A nanobody against glutathione-dependent formaldehyde-activating protein

The target is glutathione-dependent formaldehyde-activating protein (GFA), or possibly one domain of it.

Target sequence: MKTIHKGACLCGEIRFTVATPLGAGDVCHCVQCRKWTGHQFANTEVPRAALSIEGEQHLKWFHSSNKVRRGFCNHCGSSLFFDPIDTVKHQWIGIALGAFESPTHTKINLHIFTAEKGDYYEITDGAKQNDY

Starting nanobody sequence: QVQLVESGGGLVQAGDSLRLSCAASGLTEGIYLMGWFRQAPGREREFVASIHWIRGITYGTDSVKGRFAISRDNAKNTMYLQMNSLKPEDTAVYYCAADIYDGSSIDDDYWGQGTQVTVSS

Modelled complex:
């Protein structure tokens, strides 16, 4: 039996499915993620083989470094994917948790880069925090 | 500084098993993934297996699937590669690698010195 999770960008032009249960989410508080999304970036990583995307012609990539690209919708701007470029060793891709349809059946259990956290909020969910 | 040290290589016979270890030290955080690569003389370095550090999910290349198993011990900051049913074609220097997840980029410049595995017929 295969679990299917679905998601989309805000305007619906990009749609995706994930054919596996979702693992626990983490939240990145680094400056790049905060600038990219407008706040902390809550994501889960899924096997690349489990991800199918429709509407890829609307998917645009910003290479935030020579090793990572960030995928977003060219129409509505939704931030969707955190994608390491070396796909041989990175068999997983990060997906914005907010882009999934409910129910996800997962929870955030980790915060990373809390040393770069914005000063305008607190982390109160009790999940583990790593400074970097 | 993150440092990676491999151990467990050696000379074995075809069909034998061997277990490699990679001990990480200097970890402050930000390990995204660890993995094993290998390089035979005169050939390009090739990917063997990787493990997502936080989630523990693993992937191995087709040539070793079902024979090699990657694992980790979070308490010891150590990754392992269990190599079963070894073939002469597995002869190579095996390298441990780590990608540091820092949210701004992935820094993949951390490599071990390598450990030799030789499988004789």
């Amino acid at each position: 039996m295969k679990t299917i999770h679905k998601g989309a960008c805000l305007c619906g032009e990009i749609r995706f499915t994930v054919a596996t249960p979702l693992g626990a989410g983490d939240v990145c508080h680094c400056v790049q993620c905060r600038k990219w999304t407008g706040h902390q970036f809550a994501n889960t990583e899924v096997p690349r083989a489990a991800l199918s995307i429709e509407g890829e012609q609307h998917l645009k990539w910003f290479h935030s470094s020579n090793k990572v690209r960030r995928g977003f919708c060219n129409h509505c701007g939704s931030s969707l994917f955190f994608d390491p470029i070396d796909t041989v060793k990175h068999q997983w891709i990060g997906i914005a948790l907010g882009a999934f349809e409910s129910p996800t059946h997962t929870k955030i259990n980790l915060h990373i880069f809390t040393a770069e956290k914005g000063d305008y909020y607190e982390i109160t969910d009790g999940a583990k925090q790593n400074d970097y | 500084q993150v440092q990676l040290v491999e151990s467990g290589g050696g000379l074995v016979q075809a069909g034998d098993s061997l277990r490699l270890s990679c001990a990480a030290s200097g970890l402050t955080e930000g390990i995204y993934l660890m993995g094993w690569f290998r390089q035979a003389p005169g050939r390009e370095r090739e990917f063997v297996a990787s493990i997502h550090w936080i989630r523990g999910i693993t992937y191995g290349t087709d040539s070793v699937k079902g024979r090699f198993a990657i694992s980790r011990d979070n308490a010891k900051n150590t990754m392992y590669l269990q190599m079963n049913s070894l073939k002469p074609e597995d002869t190579a220097v095996y390298y441990c690698a780590a990608d540091i997840y820092d949210g701004s980029s992935i820094d993949d410049d951390y490599w071990g010195q390598g450990t030799q595995v030789t499988v004789s017929s």

The site on GFA combines strand residues, including E45, V68, P84 and W92, with the loop from V88 to Q91. It also takes in D26, Q32, K67 and F113. Numbering runs sequentially along each chain and follows no antibody scheme, and all mutations are in the binder. Every structure and every change in binding described here comes from computation, not experiment.

1. R55K/Y59G alters CDR2, where R55 forms a salt bridge with target D26 and Y59 rests against target Q91. For this variant, the predicted strength of binding grows greatly, and it becomes the best design so far. K55 keeps the bridge, adds one to target E45 and hydrogen-bonds to the backbone of target A24, while G59 hardly reaches Q91. Binder Y32 switches its hydrogen bond from target E45 to W92. Lysine may fit better between the acidic residues, but either mutation could account for the gain.

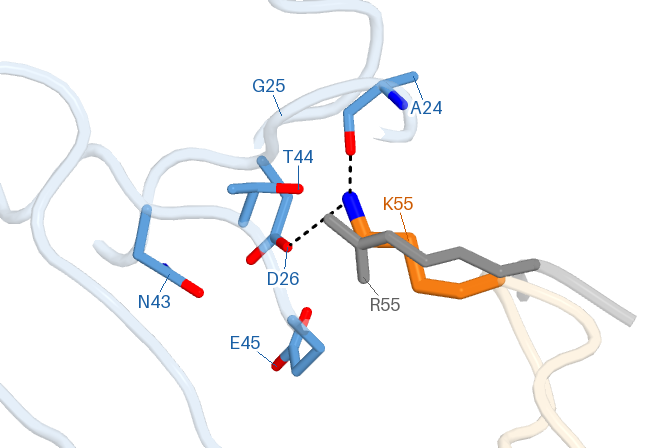
R55K near target A24, D26 and E45, with the old side chain gray, the new one orange and target residues blue. Here and below, any dashes link polar atoms that lie close in one sampled model; the text counts only contacts that most of the models share.

2. D99W replaces a CDR3 aspartate that forms a salt bridge with target K89 and a hydrogen bond with H90. For binding to the target, it is predicted to be highly detrimental. Tryptophan lies against K89 but makes neither polar interaction, and binder Y32 loses its contact with target P84 and its bond to W92. This part of the target loop appears to need a compact, negatively charged partner.

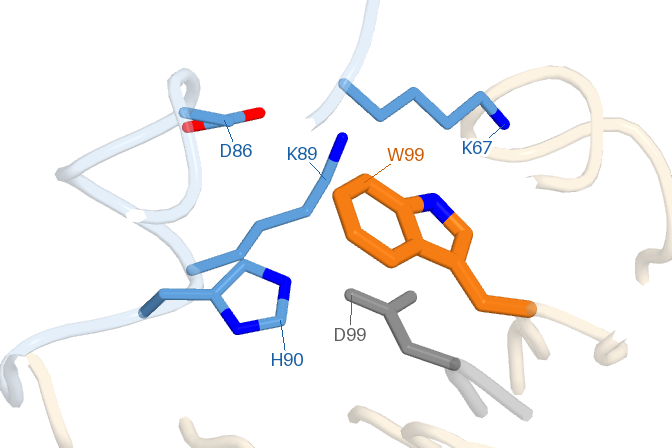
D99W beside target K89 and H90.

3. L33I/I106S changes L33 in CDR1, which packs against target K89, H90 and W92, and I106 in CDR3, which contacts target V68, P84 and H90. According to the prediction, the pair makes the binder worse at holding the target. I33 no longer reaches W92, and S106 only brushes target N66 and K67. Lost nonpolar packing is a plausible cause at either position.

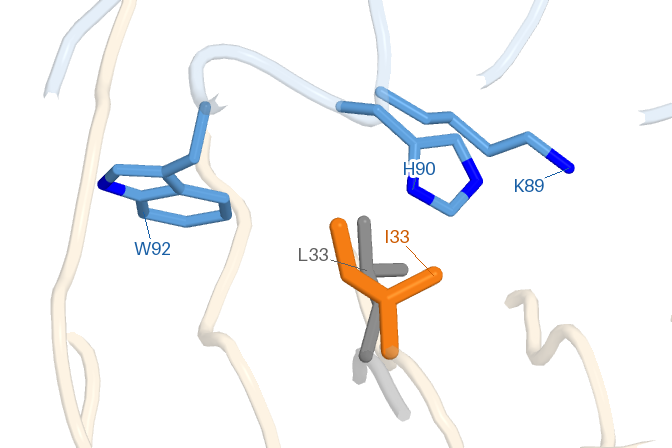
L33I beside target K89, H90 and W92.

4. The binder is altered by L33Q alone, at the leucine lying against target K89, H90 and W92. Its modelled grip is thereby greatly loosened. Glutamine hydrogen-bonds to H90 and still touches W92, but the packing on K89 goes, as does that of binder Y32 on target P84. The new bond probably cannot repay the cost of burying a polar amide in place of leucine.

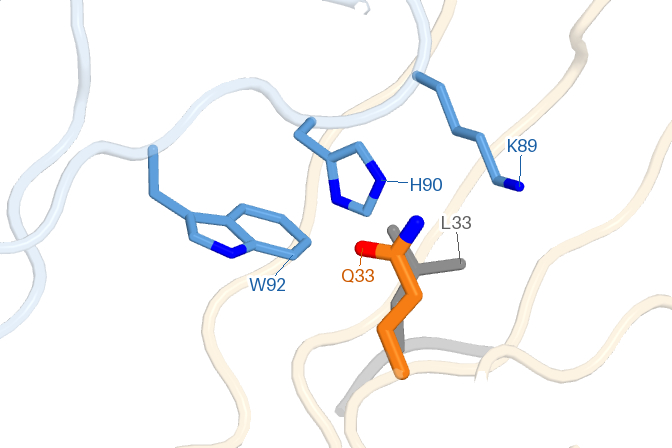
L33Q with target K89, H90 and W92.

5. H52N/D99W replaces H52 in CDR2, which packs against target E45 and W92, along with D99, the partner of target K89 and H90. Computationally, this binder compares very unfavorably with the best design so far. N52 retains only W92, and W99 merely grazes target K67. Since D99W is very damaging by itself, the result says little about asparagine at position 52.

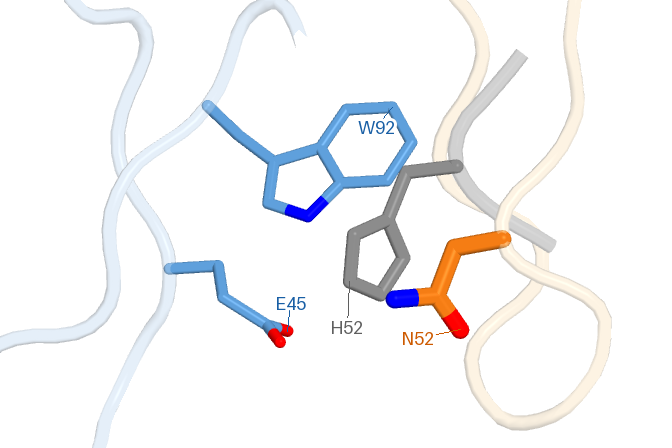
H52N beside target E45 and W92.

6. Y32F/L33Q changes neighbors in CDR1. Y32 packs against target P84, H90 and W92 and hydrogen-bonds to W92, while L33 contacts target K89, H90 and W92. The predicted strength of binding shrinks sharply. The model cannot place this variant reliably, so its contacts are unknown. Removing the tyrosine hydroxyl may hurt, but L33Q alone already causes a large loss.

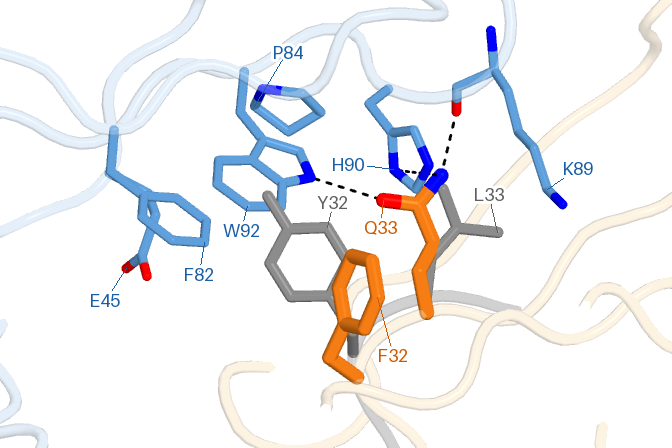
Y32F/L33Q near target P84, K89, H90 and W92.

7. L33Q/S105D replaces the leucine against target K89, H90 and W92, and a CDR3 serine that hydrogen-bonds to target S65. For binding, the combination is predicted to be detrimental. D105 keeps the bond to S65. Q33 bonds to H90 and the backbone of K89, while binder S50 loses its own bond to that backbone. Here too, polar contacts seem a poor substitute for leucine packing.

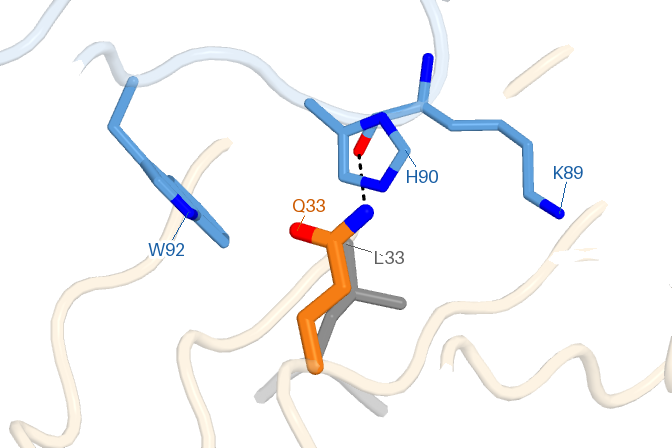
L33Q among target K89, H90 and W92.

8. S105D now appears alone, at the serine bonded to target S65. According to the prediction, it makes the binder no appreciably better or worse at holding the target, and it is not carried forward. Aspartate preserves the bond and touches S65 and K67, without forming a salt bridge. A few contacts elsewhere in CDR3 lapse, perhaps offsetting any gain. Either small polar residue seems to serve.

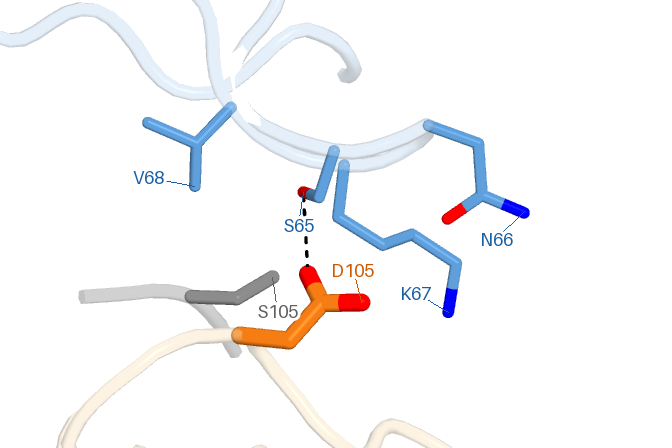
S105D beside target S65 and K67.

9. The binder is altered by G59T/G103L, at glycines that scarcely touch the target: G59 near Q91, and G103 near C30 and F113. Its modelled grip is thereby much loosened. T59 contacts Q91, but L103 only skims target C30, Q32 and R70. Binder Y32 and S104 lose hydrogen bonds to target W92 and R70, respectively. The added side chains may disturb the binder's loops, though their effects cannot be separated.

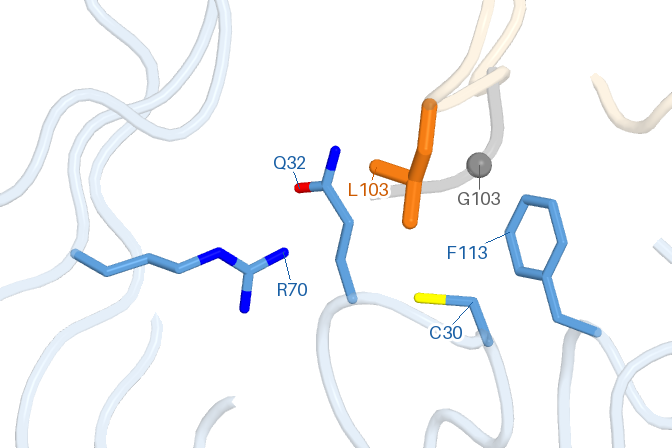
G103L near target C30, Q32, R70 and F113.

10. Y32G/G59Y removes the ring lying against target P84, H90 and W92, and restores tyrosine where glycine barely meets target Q91. Computationally, this binder compares very poorly with the best design so far. No dependable binding pose emerges. Losing a well-packed aromatic ring would plausibly be costly, but the returning tyrosine may also contribute.

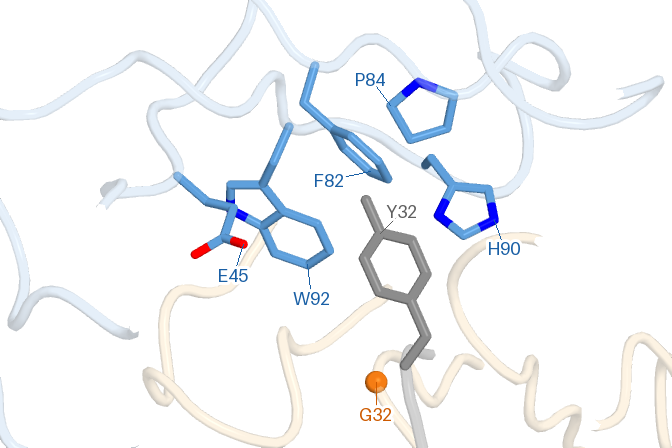
Y32G near target P84, H90 and W92.

11. S50M/G103N replaces S50 in CDR2, which hydrogen-bonds to the backbone of target K89, and G103, in faint contact with target C30 and F113. The predicted strength of binding falls steeply. The modelled pose is too uncertain for contacts to explain why. Methionine lacks the hydroxyl and may crowd the target loop, while asparagine may restrict CDR3.

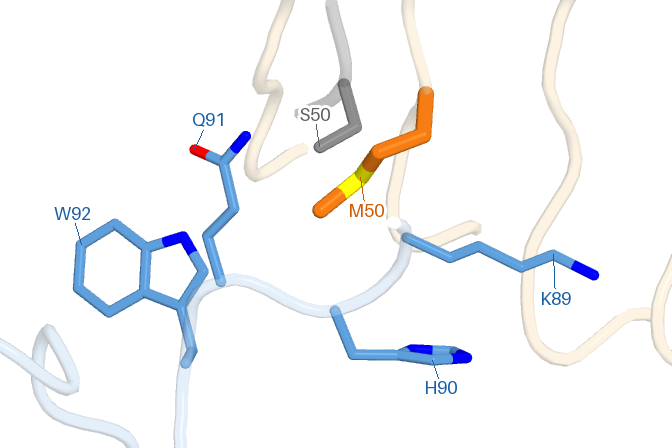
S50M near the target segment from K89 to W92.

12. I57S shortens a CDR2 residue that packs against target E45, V46, P47 and W92. For binding, it is predicted to be detrimental. Serine touches only W92, and binder K55 loses its salt bridge to target E45. The isoleucine probably covers nonpolar surface along this strand, and may also help position the nearby lysine.

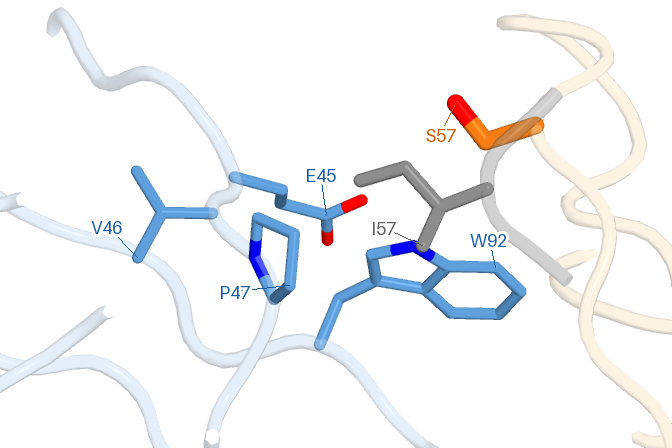
I57S with target E45, V46, P47 and W92.

13. I54N/D107S changes I54 in CDR2, which rests on target L110, and D107 in CDR3, which has no consistent target contact. According to the prediction, the pair makes the binder better at holding the target, and both mutations are carried forward. N54 still meets L110, S107 brushes target K67, and binder D109 takes over from D108 in a salt bridge to target K89. Removing a charge may let this acidic stretch settle differently, but the contacts do not clearly explain the gain or assign it to either mutation.

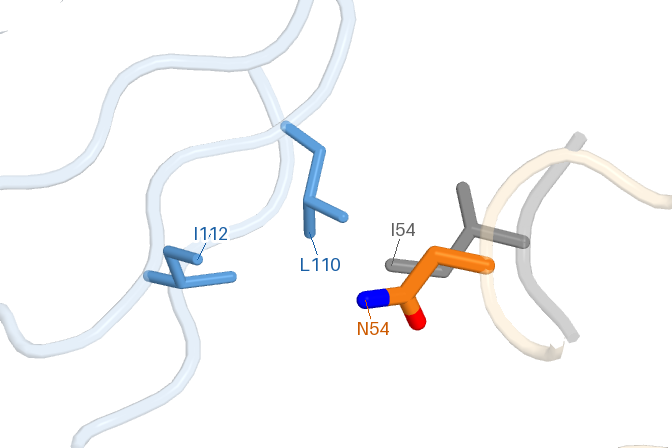
I54N beside target L110 and I112.

14. The binder is altered by S104G, at a CDR3 serine that packs against and hydrogen-bonds to target Q32, and whose backbone bonds to target R70. Its modelled grip is thereby greatly tightened, and this becomes the best design so far. G104 keeps the R70 bond, while the backbone of binder G103 now bonds to Q32. Farther away, the backbone of binder E29 gains a bond to target N130. Glycine probably lets CDR3 adopt a shape in which its main chain meets the target more favorably.

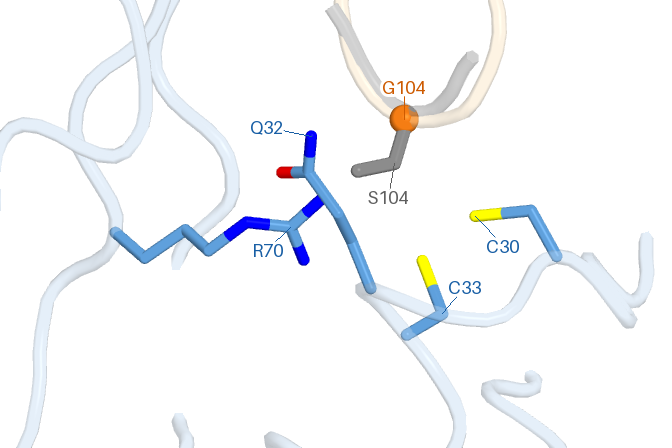
S104G near target C30, Q32 and R70.

15. L33Q/G59Y replaces the leucine against target K89, H90 and W92, and the glycine just within reach of target Q91. Computationally, this binder compares very unfavorably with the best design so far. Y59 packs against Q91 and W92, but Q33 is left with only a hydrogen bond to H90, and binder Y32 loses its P84 contact and W92 bond. L33Q is the likely main cause, given its effect alone, and the tyrosine's added contacts do not rescue it.

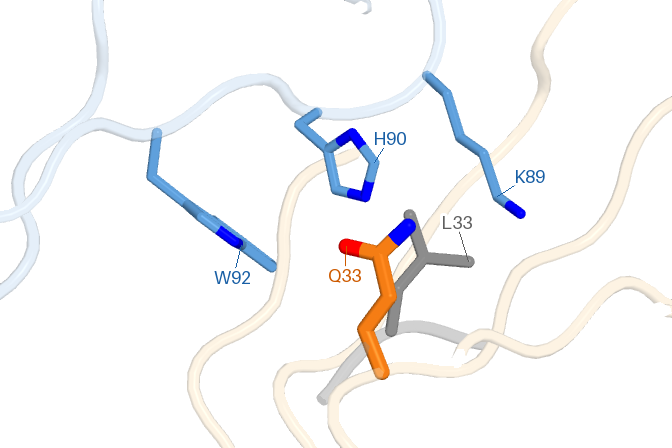
L33Q next to target K89, H90 and W92.

The best design overall is variant 14, carrying I54N/R55K/Y59G/S104G/D107S. It is predicted to bind far better than the starting nanobody, and its interface is modelled with confidence.

Final sequence: QVQLVESGGGLVQAGDSLRLSCAASGLTEGIYLMGWFRQAPGREREFVASIHWNKGITGGTDSVKGRFAISRDNAKNTMYLQMNSLKPEDTAVYYCAADIYDGGSISDDYWGQGTQVTVSS

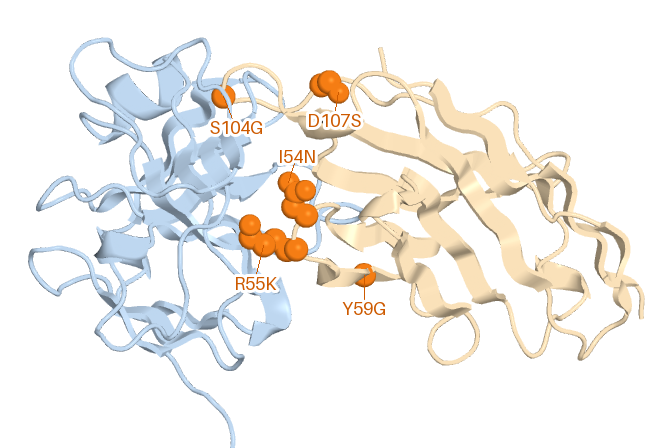
The final complex, with the target pale blue, the binder pale orange and side chains that differ from the start as orange spheres.

The predictions favor a binder that covers the target's K89, H90 and W92 with nonpolar side chains while meeting the charge of K89. Single mutations support leucine at binder position 33, aspartate at 99, and isoleucine at 57 against the target strand from E45 to P47. They also support glycine at 104, where the binder's backbone engages target Q32 and R70. Position 105 accepts serine or aspartate opposite target S65.

Evidence from paired mutations is less certain. It is consistent with tyrosine at binder position 32 and isoleucine at 106 against target P84, lysine at 55 near target D26, serine at 50 by the K89 backbone, and glycine at 59 and 103. Asparagine at 54 and serine at 107 are favored as a pair. The changes to avoid, on these predictions, are polar residues at 33 or 57 and a bulky aromatic in place of the charge at 99.